Scientist: The target is the HigB toxin protein from Bacteroidota: MRITNKHILAKLIKKNQGNSKLVNAVKQLISDIEKSNWQTPHDLTQERPDADCVYGGEFYFFNINIHRTLILIEFEENGEATIVWAGNHDDYEMTFKNNRNVIKKWLNNNGWI

The starting minibinder is: SLPRLIFSLARKFKDSRRFRRLPGQFLYLRAKIAARPSEDARLQLRDAMGSAERFFRAKLGDEEFERLLRAA

Structure prediction before any mutation:
Amino acid sequence: MRITNKHILAKLIKKNQGNSKLVNAVKQLISDIEKSNWQTPHDLTQERPDADCVYGGEFYFFNINIHRTLILIEFEENGEATIVWAGNHDDYEMTFKNNRNVIKKWLNNNGWI
Amino acid sequence: SLPRLIFSLARKFKDSRRFRRLPGQFLYLRAKIAARPSEDARLQLRDAMGSAERFFRAKLGDEEFERLLRAA
Repeated sequence: MRITNKHILAKLIKKNQGNSKLVNAVKQLISDIEKSNWQTPHDLTQERPDADCVYGGEFYFFNINIHRTLILIEFEENGEATIVWAGNHDDYEMTFKNNRNVIKKWLNNNGWI
Repeated sequence: SLPRLIFSLARKFKDSRRFRRLPGQFLYLRAKIAARPSEDARLQLRDAMGSAERFFRAKLGDEEFERLLRAA
């Protein structure tokens, strides 16, 4: 599955210079997505049990070390994964408040829905 | 132009939840960039347009896509 908008993950790594656990977790996530052909949400959660669907069956949070990334996953035959957001635990709590309604509002305000 | 074609195709292919919202996303990102320079917003717009182009080329075939692009 092709990944777009990777500059968000690159920016996160740059802000966290020397964090090899983050770099390795990002590399592993990218590898897992690129070698995949997920046709359903079930396929995704079988291979990435940390994936948490937060909107519309297509927006998922993934864990990358102690950080999180929000990814849009398109389950069509030529579907792509798009990096939407990435941040540390504090950034996640401040932005999304661990609340599905806040996440939905954020997606709408940022042109994702 | 490519943006005009993608906008027109997204409106015609409303069955996809992703592409139903693409015209709105395009207008939002253009307005955001015009209001305040943002490398993140420019890259997001470019990636969104590239992804839409790949999708419509796969759906229509490259010959038909190029024909429509010339007409746009």

All structures and binding outcomes here are computed predictions, not measurements.

Is binding gained or reduced when the binder takes R to K at position 21 and D to N at position 40?

Colleague: Reduced, in the prediction. The first edit keeps a positive charge on helix 2, and the second removes a negative one from helix 3. Neither design has a reliable placement on the target, so contacts cannot explain the drop. The starting design remains the reference.

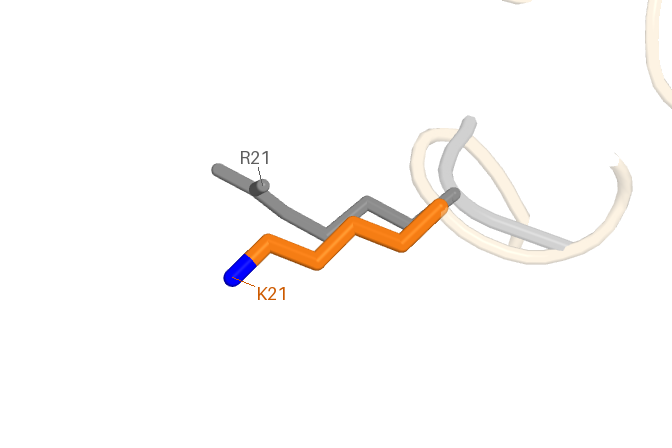
R to K at binder position 21, old side chain gray and new orange; target residues, blue in close-ups, are too distant to appear. Each close-up shows one of several predicted models, with close polar atoms joined by dashes; the text goes by what most predictions agree on, which may be fewer bonds.

Scientist: Do D to S at position 47, R to Q at 54 and A to I at 58 strengthen binding?

Colleague: No, predicted binding gets weaker. Binder helix 3 loses two charges and gains a branched hydrophobic side chain, but there is still no dependable pose to interpret. The edits are dropped.

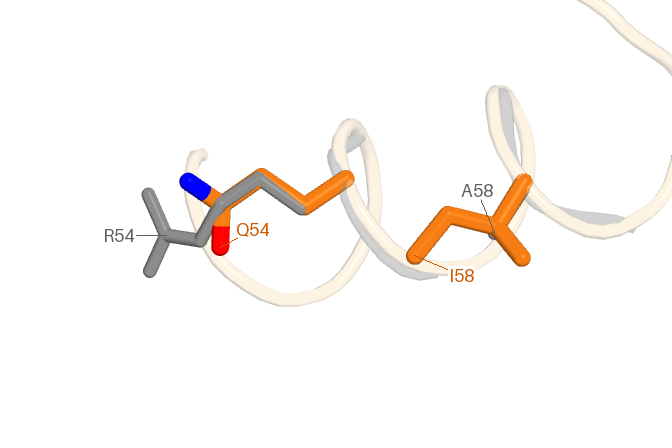
R to Q at binder position 54 and A to I at 58, with no target residue close enough to show.

Scientist: How is affinity affected by Q to F at position 44 with D to N at 47?

Colleague: Predicted affinity decreases. An aromatic ring replaces an amide on binder helix 3, and an acid one turn away becomes neutral. With the placement still uncertain, the cause is unclear, and the reference stays.

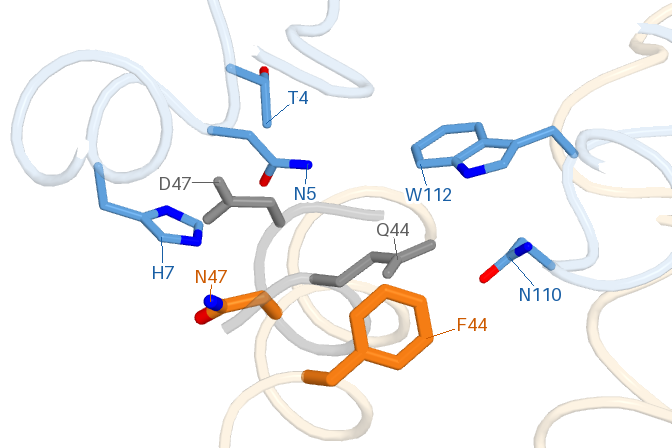
Q to F at binder position 44 and D to N at 47, with target T4, N5, H7, N110 and W112.

Scientist: What do A to I at position 52 and R to A at 70 do to affinity?

Colleague: They raise predicted affinity greatly, and the binder now takes a well-defined position on the target. Yet neither I52 on its helix 3 nor A70 on its helix 4 touches the target consistently. The effect may be indirect, perhaps through the larger isoleucine steadying the helices, though neither edit can be credited alone. Both carry forward in the new reference.

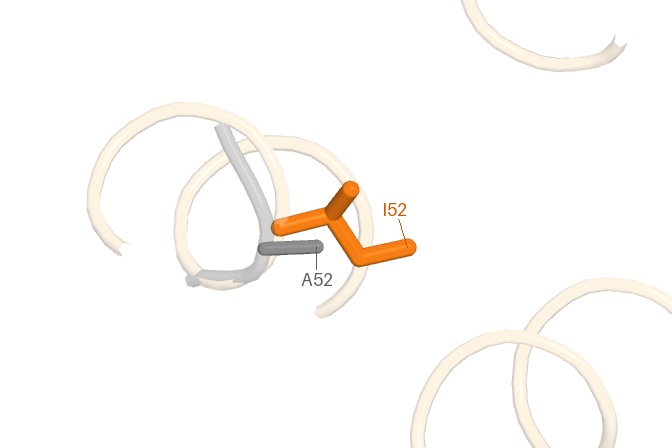
A to I at binder position 52, with no target residue near enough to draw.

Scientist: Is binding gained or reduced with S to A at position 8, Q to L at 44 and D to N at 47?

Colleague: Sharply reduced in the model, so the reference stays. There, binder Q44 rests against target H7, while binder D47 lies against target T4 and hydrogen-bonds to the backbone of N5. Binder S8 has no consistent contact. The variant has no reliable pose. Asparagine accepts hydrogen bonds less strongly than aspartate, which could matter, but this step cannot separate the edits.

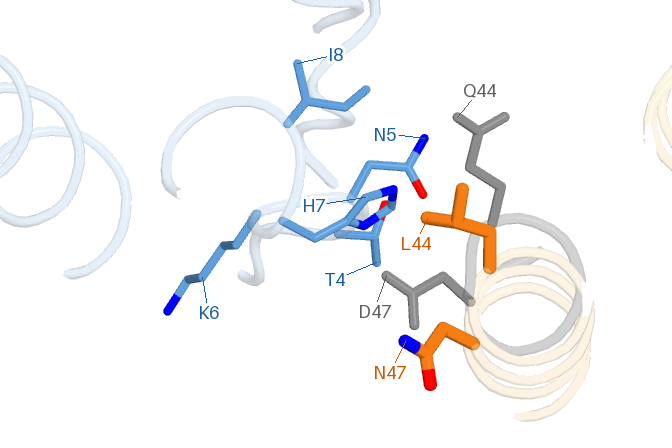
D to N at binder position 47 and Q to L at 44, with target T4 through I8.

Scientist: Does binding strengthen with Q to Y at position 44, D to K at 47 and R to K at 54?

Colleague: No, it is predicted to get much weaker, and the edits are discarded. Binder R54 forms a salt bridge with target E80 and lies against target R2 despite their like charges. Lysine keeps the charge but lacks the flat guanidinium group that can stack on another arginine. The edits at 44 and 47 also replace contacting residues, and the placement becomes uncertain.

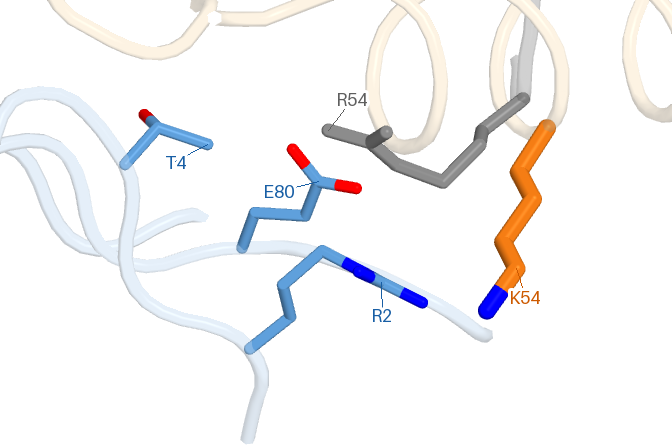
R to K at binder position 54, with target R2, T4 and E80.

Scientist: What is the effect on affinity of D to E at position 40, R to E at 42 and Q to A at 44?

Colleague: Computed affinity decreases steeply, leaving the reference in place. Binder D40 pairs with target K11, whereas binder R42 has no regular partner on the target. The variant lacks a clear pose. Glutamate's extra length may fit the salt bridge poorly, and alanine offers less surface to target H7, but both are inferences.

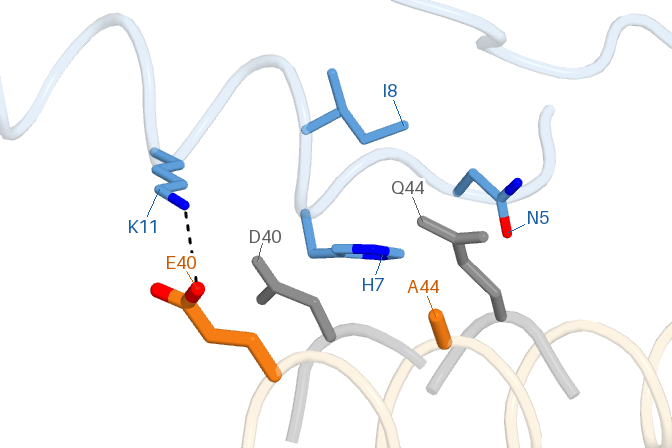
D to E at binder position 40 and Q to A at 44, with target N5, H7, I8 and K11.

Scientist: What happens to affinity with Q to Y at position 25 and P to G at 37?

Colleague: It is predicted to fall a long way, so neither edit stays. Binder Q25, on helix 2, hydrogen-bonds to the backbone of target N110 and G111 and nestles against G111 and W112. Tyrosine probably cannot copy that amide's geometry, and the pose becomes unreliable. Binder P37 makes no lasting contact, though glycine could loosen its loop.

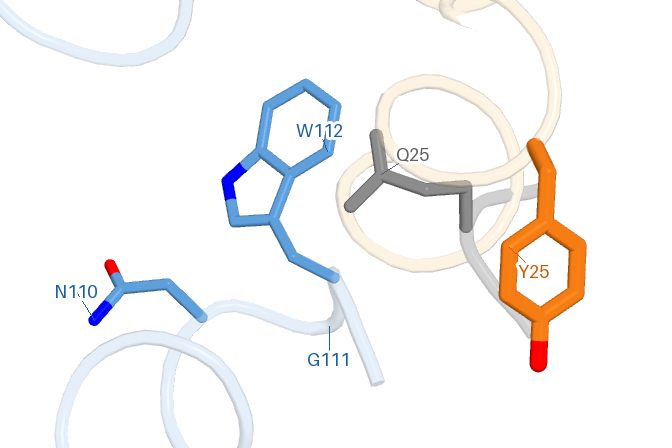
Q to Y at binder position 25, with target N110, G111 and W112.

Scientist: Is binding gained or reduced when Q to Y at position 25 comes with L to Y at 69 instead?

Colleague: Greatly reduced again in the prediction, with no trustworthy placement. Binder L69, on helix 4, has no consistent target contact. Suspicion falls on the shared loss of binder Q25 and its backbone hydrogen bonds, although neither step isolates it. The reference holds.

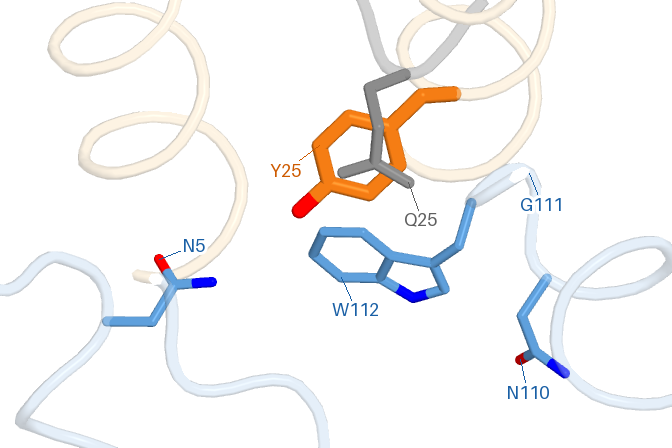
Q to Y at binder position 25, with target N5, N110, G111 and W112.

Scientist: Do D to H at position 47, S to R at 51 and A to T at 58 strengthen binding?

Colleague: No, modelled binding gets far weaker, and none is kept. Along helix 3, binder D47 meets target T4 and N5, binder S51 hydrogen-bonds to target E80, and binder A58 touches target N78. Arginine might seem a good partner for that glutamate, but all three replacements are bulkier and may crowd this face. No dependable pose remains to check that.

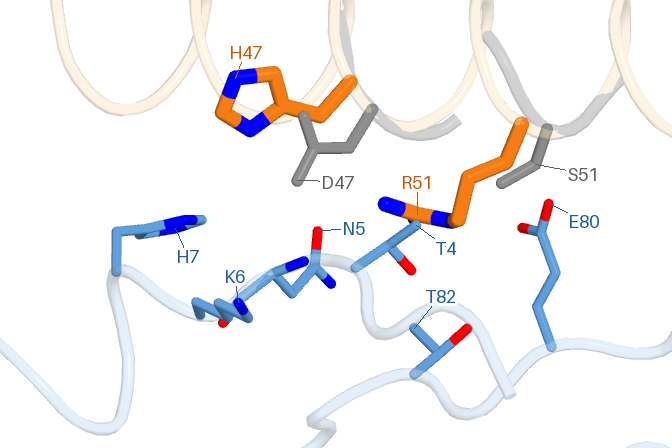
D to H at binder position 47 and S to R at 51, with target residues including T4, N5 and E80.

Scientist: How does affinity respond to R to E at position 54, A to V at 58 and K to H at 59?

Colleague: Expected affinity decreases heavily, and the reference is unchanged. Reversing the charge of binder R54 could suit target R2, but it would put an acid beside target E80, its former salt-bridge partner. Valine adds bulk near target N78, while binder K59 has no stable contact to lose. With the variant's placement unresolved, repulsion is only a plausible cause.

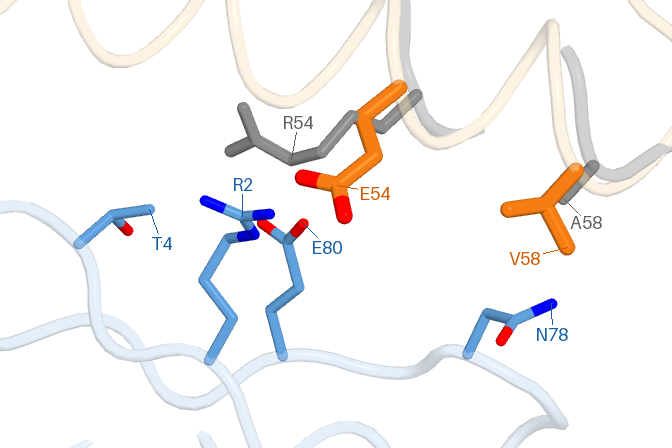
R to E at binder position 54 and A to V at 58, with target R2, T4, N78 and E80.

Scientist: What do R to I at position 18, D to R at 40 and F to Y at 55 do to affinity?

Colleague: They cut predicted affinity severely and are dropped. Binder R18 forms salt bridges with target E74 and E80 and hydrogen-bonds to the backbone of N78; an isoleucine side chain can do neither. Arginine at 40 would face the positive target K11. Binder F55 has no persistent contact. Losing charge pairing at two sites may explain why no clear pose emerges.

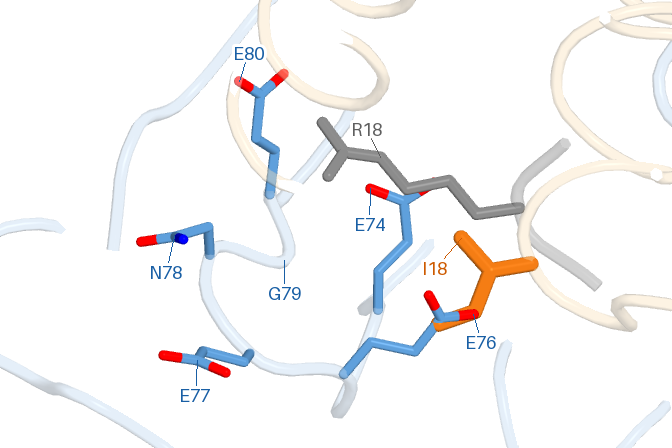
R to I at binder position 18, with target residues including E74, E76, N78 and E80.

Scientist: Is binding gained or reduced with Q to F at position 25 and Y to S at 28?

Colleague: Reduced by a wide margin in the model, so the reference stands. Phenylalanine lacks the hydrogen-bonding amide of binder Q25, and serine removes the ring that binder Y28 lays against target N110 and G111. The pose becomes uncertain, perhaps because both holds on that target segment change together.

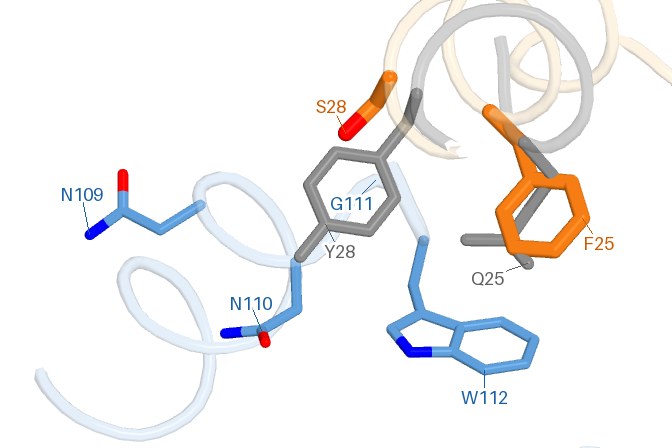
Q to F at binder position 25 and Y to S at 28, with target N109 through W112.

Scientist: Does pairing Q to Y at position 25 with D to N at 47 strengthen binding?

Colleague: No, computed binding gets much weaker, and the pair is set aside. Both original residues hydrogen-bond to the target's backbone, at opposite ends of its sequence. Such bonds need precise geometry, which may be why the variant has no reliable placement. Each edit's share is unknown.

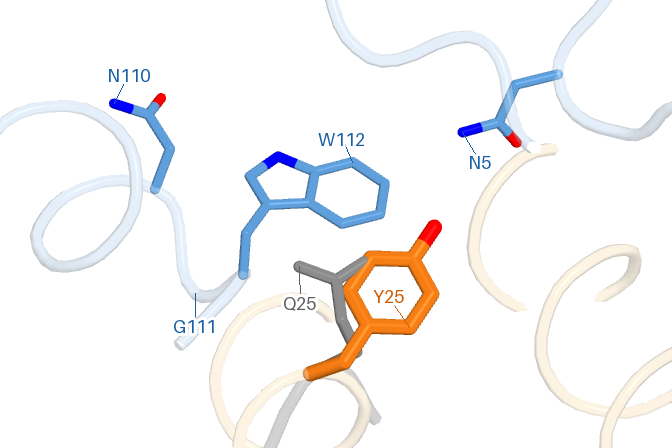
Q to Y at binder position 25, shown with target N5 and N110 through W112.

Scientist: What is the effect on affinity of D to E at position 40, I to A at 52 and L to I at 68?

Colleague: Predicted affinity decreases sharply, and the reference stays. The acid facing target K11 gets longer, while binder I52 and L68 have no regular target contacts. The defined pose disappears as alanine returns at 52, which fits a structural role for isoleucine, but the other edits could also be responsible.

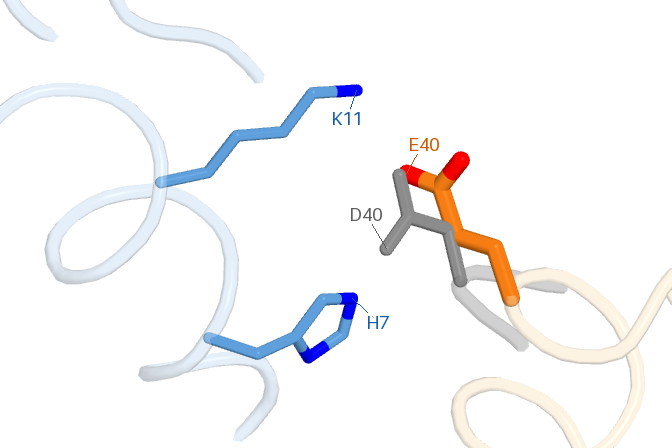
D to E at binder position 40, with target H7 and K11.

Scientist: What do P to F at position 23, Q to L at 44 and L to I at 60 do to affinity?

Colleague: They raise it greatly in the prediction, and all three enter the reference. Where binder Q44 touches target H7, L44 sits against target N5 and I8, plausibly gaining a hydrophobic match with the isoleucine. Binder D47 stops touching target T4, and binder A58 leaves target N78. Positions 23 and 60 have no consistent contact before or after, though removing proline may steady helix 2.

Leucine cannot take sole credit. It also appears in the earlier losing step with S to A at 8 and D to N at 47, so the accompanying edits matter.

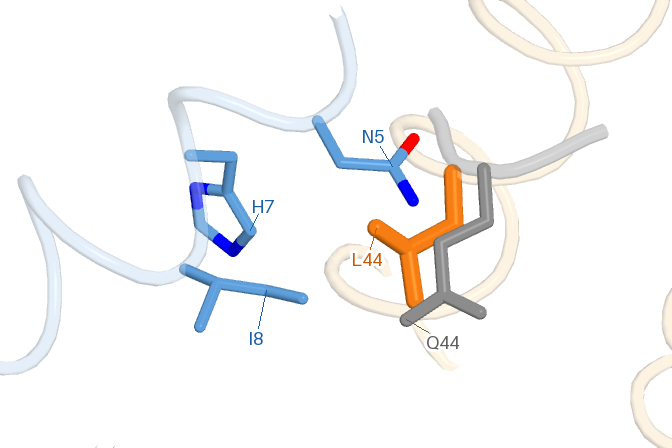
Q to L at binder position 44, with target N5, H7 and I8.

Scientist: Is binding gained or reduced with D to R at position 40 and D to P at 47?

Colleague: Strongly reduced in the model, so neither is kept. In this reference, binder D40 lies against target H7 and K11, with a hydrogen bond to the first and a salt bridge to the second. Binder D47 still bonds to the backbone of target N5. Arginine would probably repel the lysine, and proline removes the carboxylate and may distort helix 3. The variant has no dependable pose.

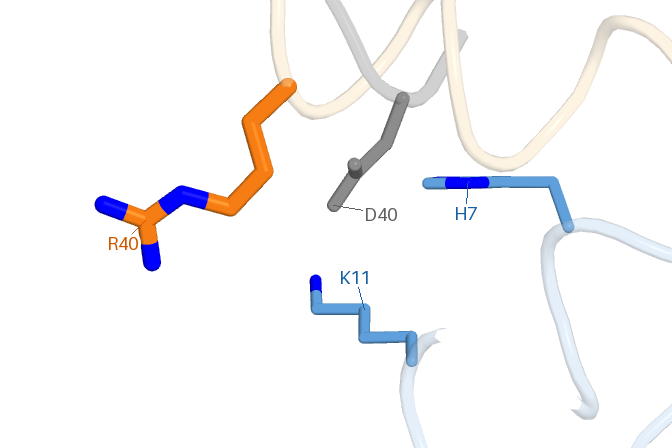
D to R at binder position 40, with target H7 and K11.

Scientist: Which design is best overall?

Colleague: The one carrying F23, L44, I52, I60 and A70, predicted to bind far better than the start: SLPRLIFSLARKFKDSRRFRRLFGQFLYLRAKIAARPSEDARLLLRDAMGSIERFFRAKIGDEEFERLLAAA

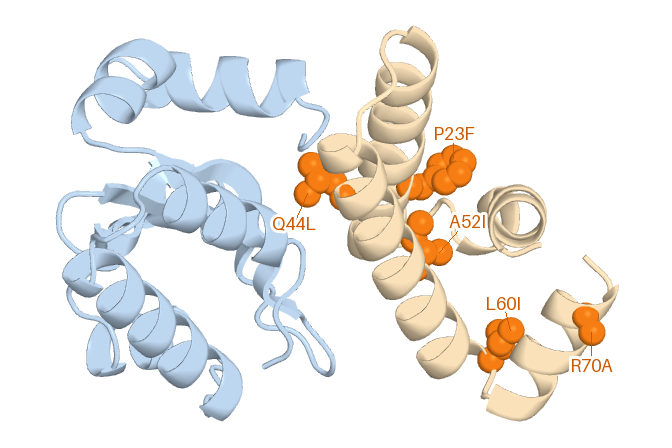
The final complex, target pale blue and binder pale orange, with side chains that differ from the start as orange spheres.

Scientist: What does this target want from a binder?

Colleague: The predictions favor an interface carried by binder helices 2 and 3. On helix 2, arginines meet the target's acids: binder R17 pairs with E58, R18 with E74, E76 and E80, and R21 with E58 and E74. An amide at binder position 25 and an aromatic ring at 28 engage the target segment from N110 to W112.

On helix 3, they favor a short acid at 40 for target H7 and K11, leucines at 43 and 44 for target H7, N5 and I8, and aspartate at 47 for the backbone of target N5. A small hydroxyl side chain at 51 and arginine at 54 both engage target E80.

They also favor keeping binder F23, I52, I60 and A70, whose individual contributions are unresolved. Since every step combines edits, the cautions are inferences: avoid aromatic rings at 25, charge reversals at 40 or 54, and replacing binder R18 or D47.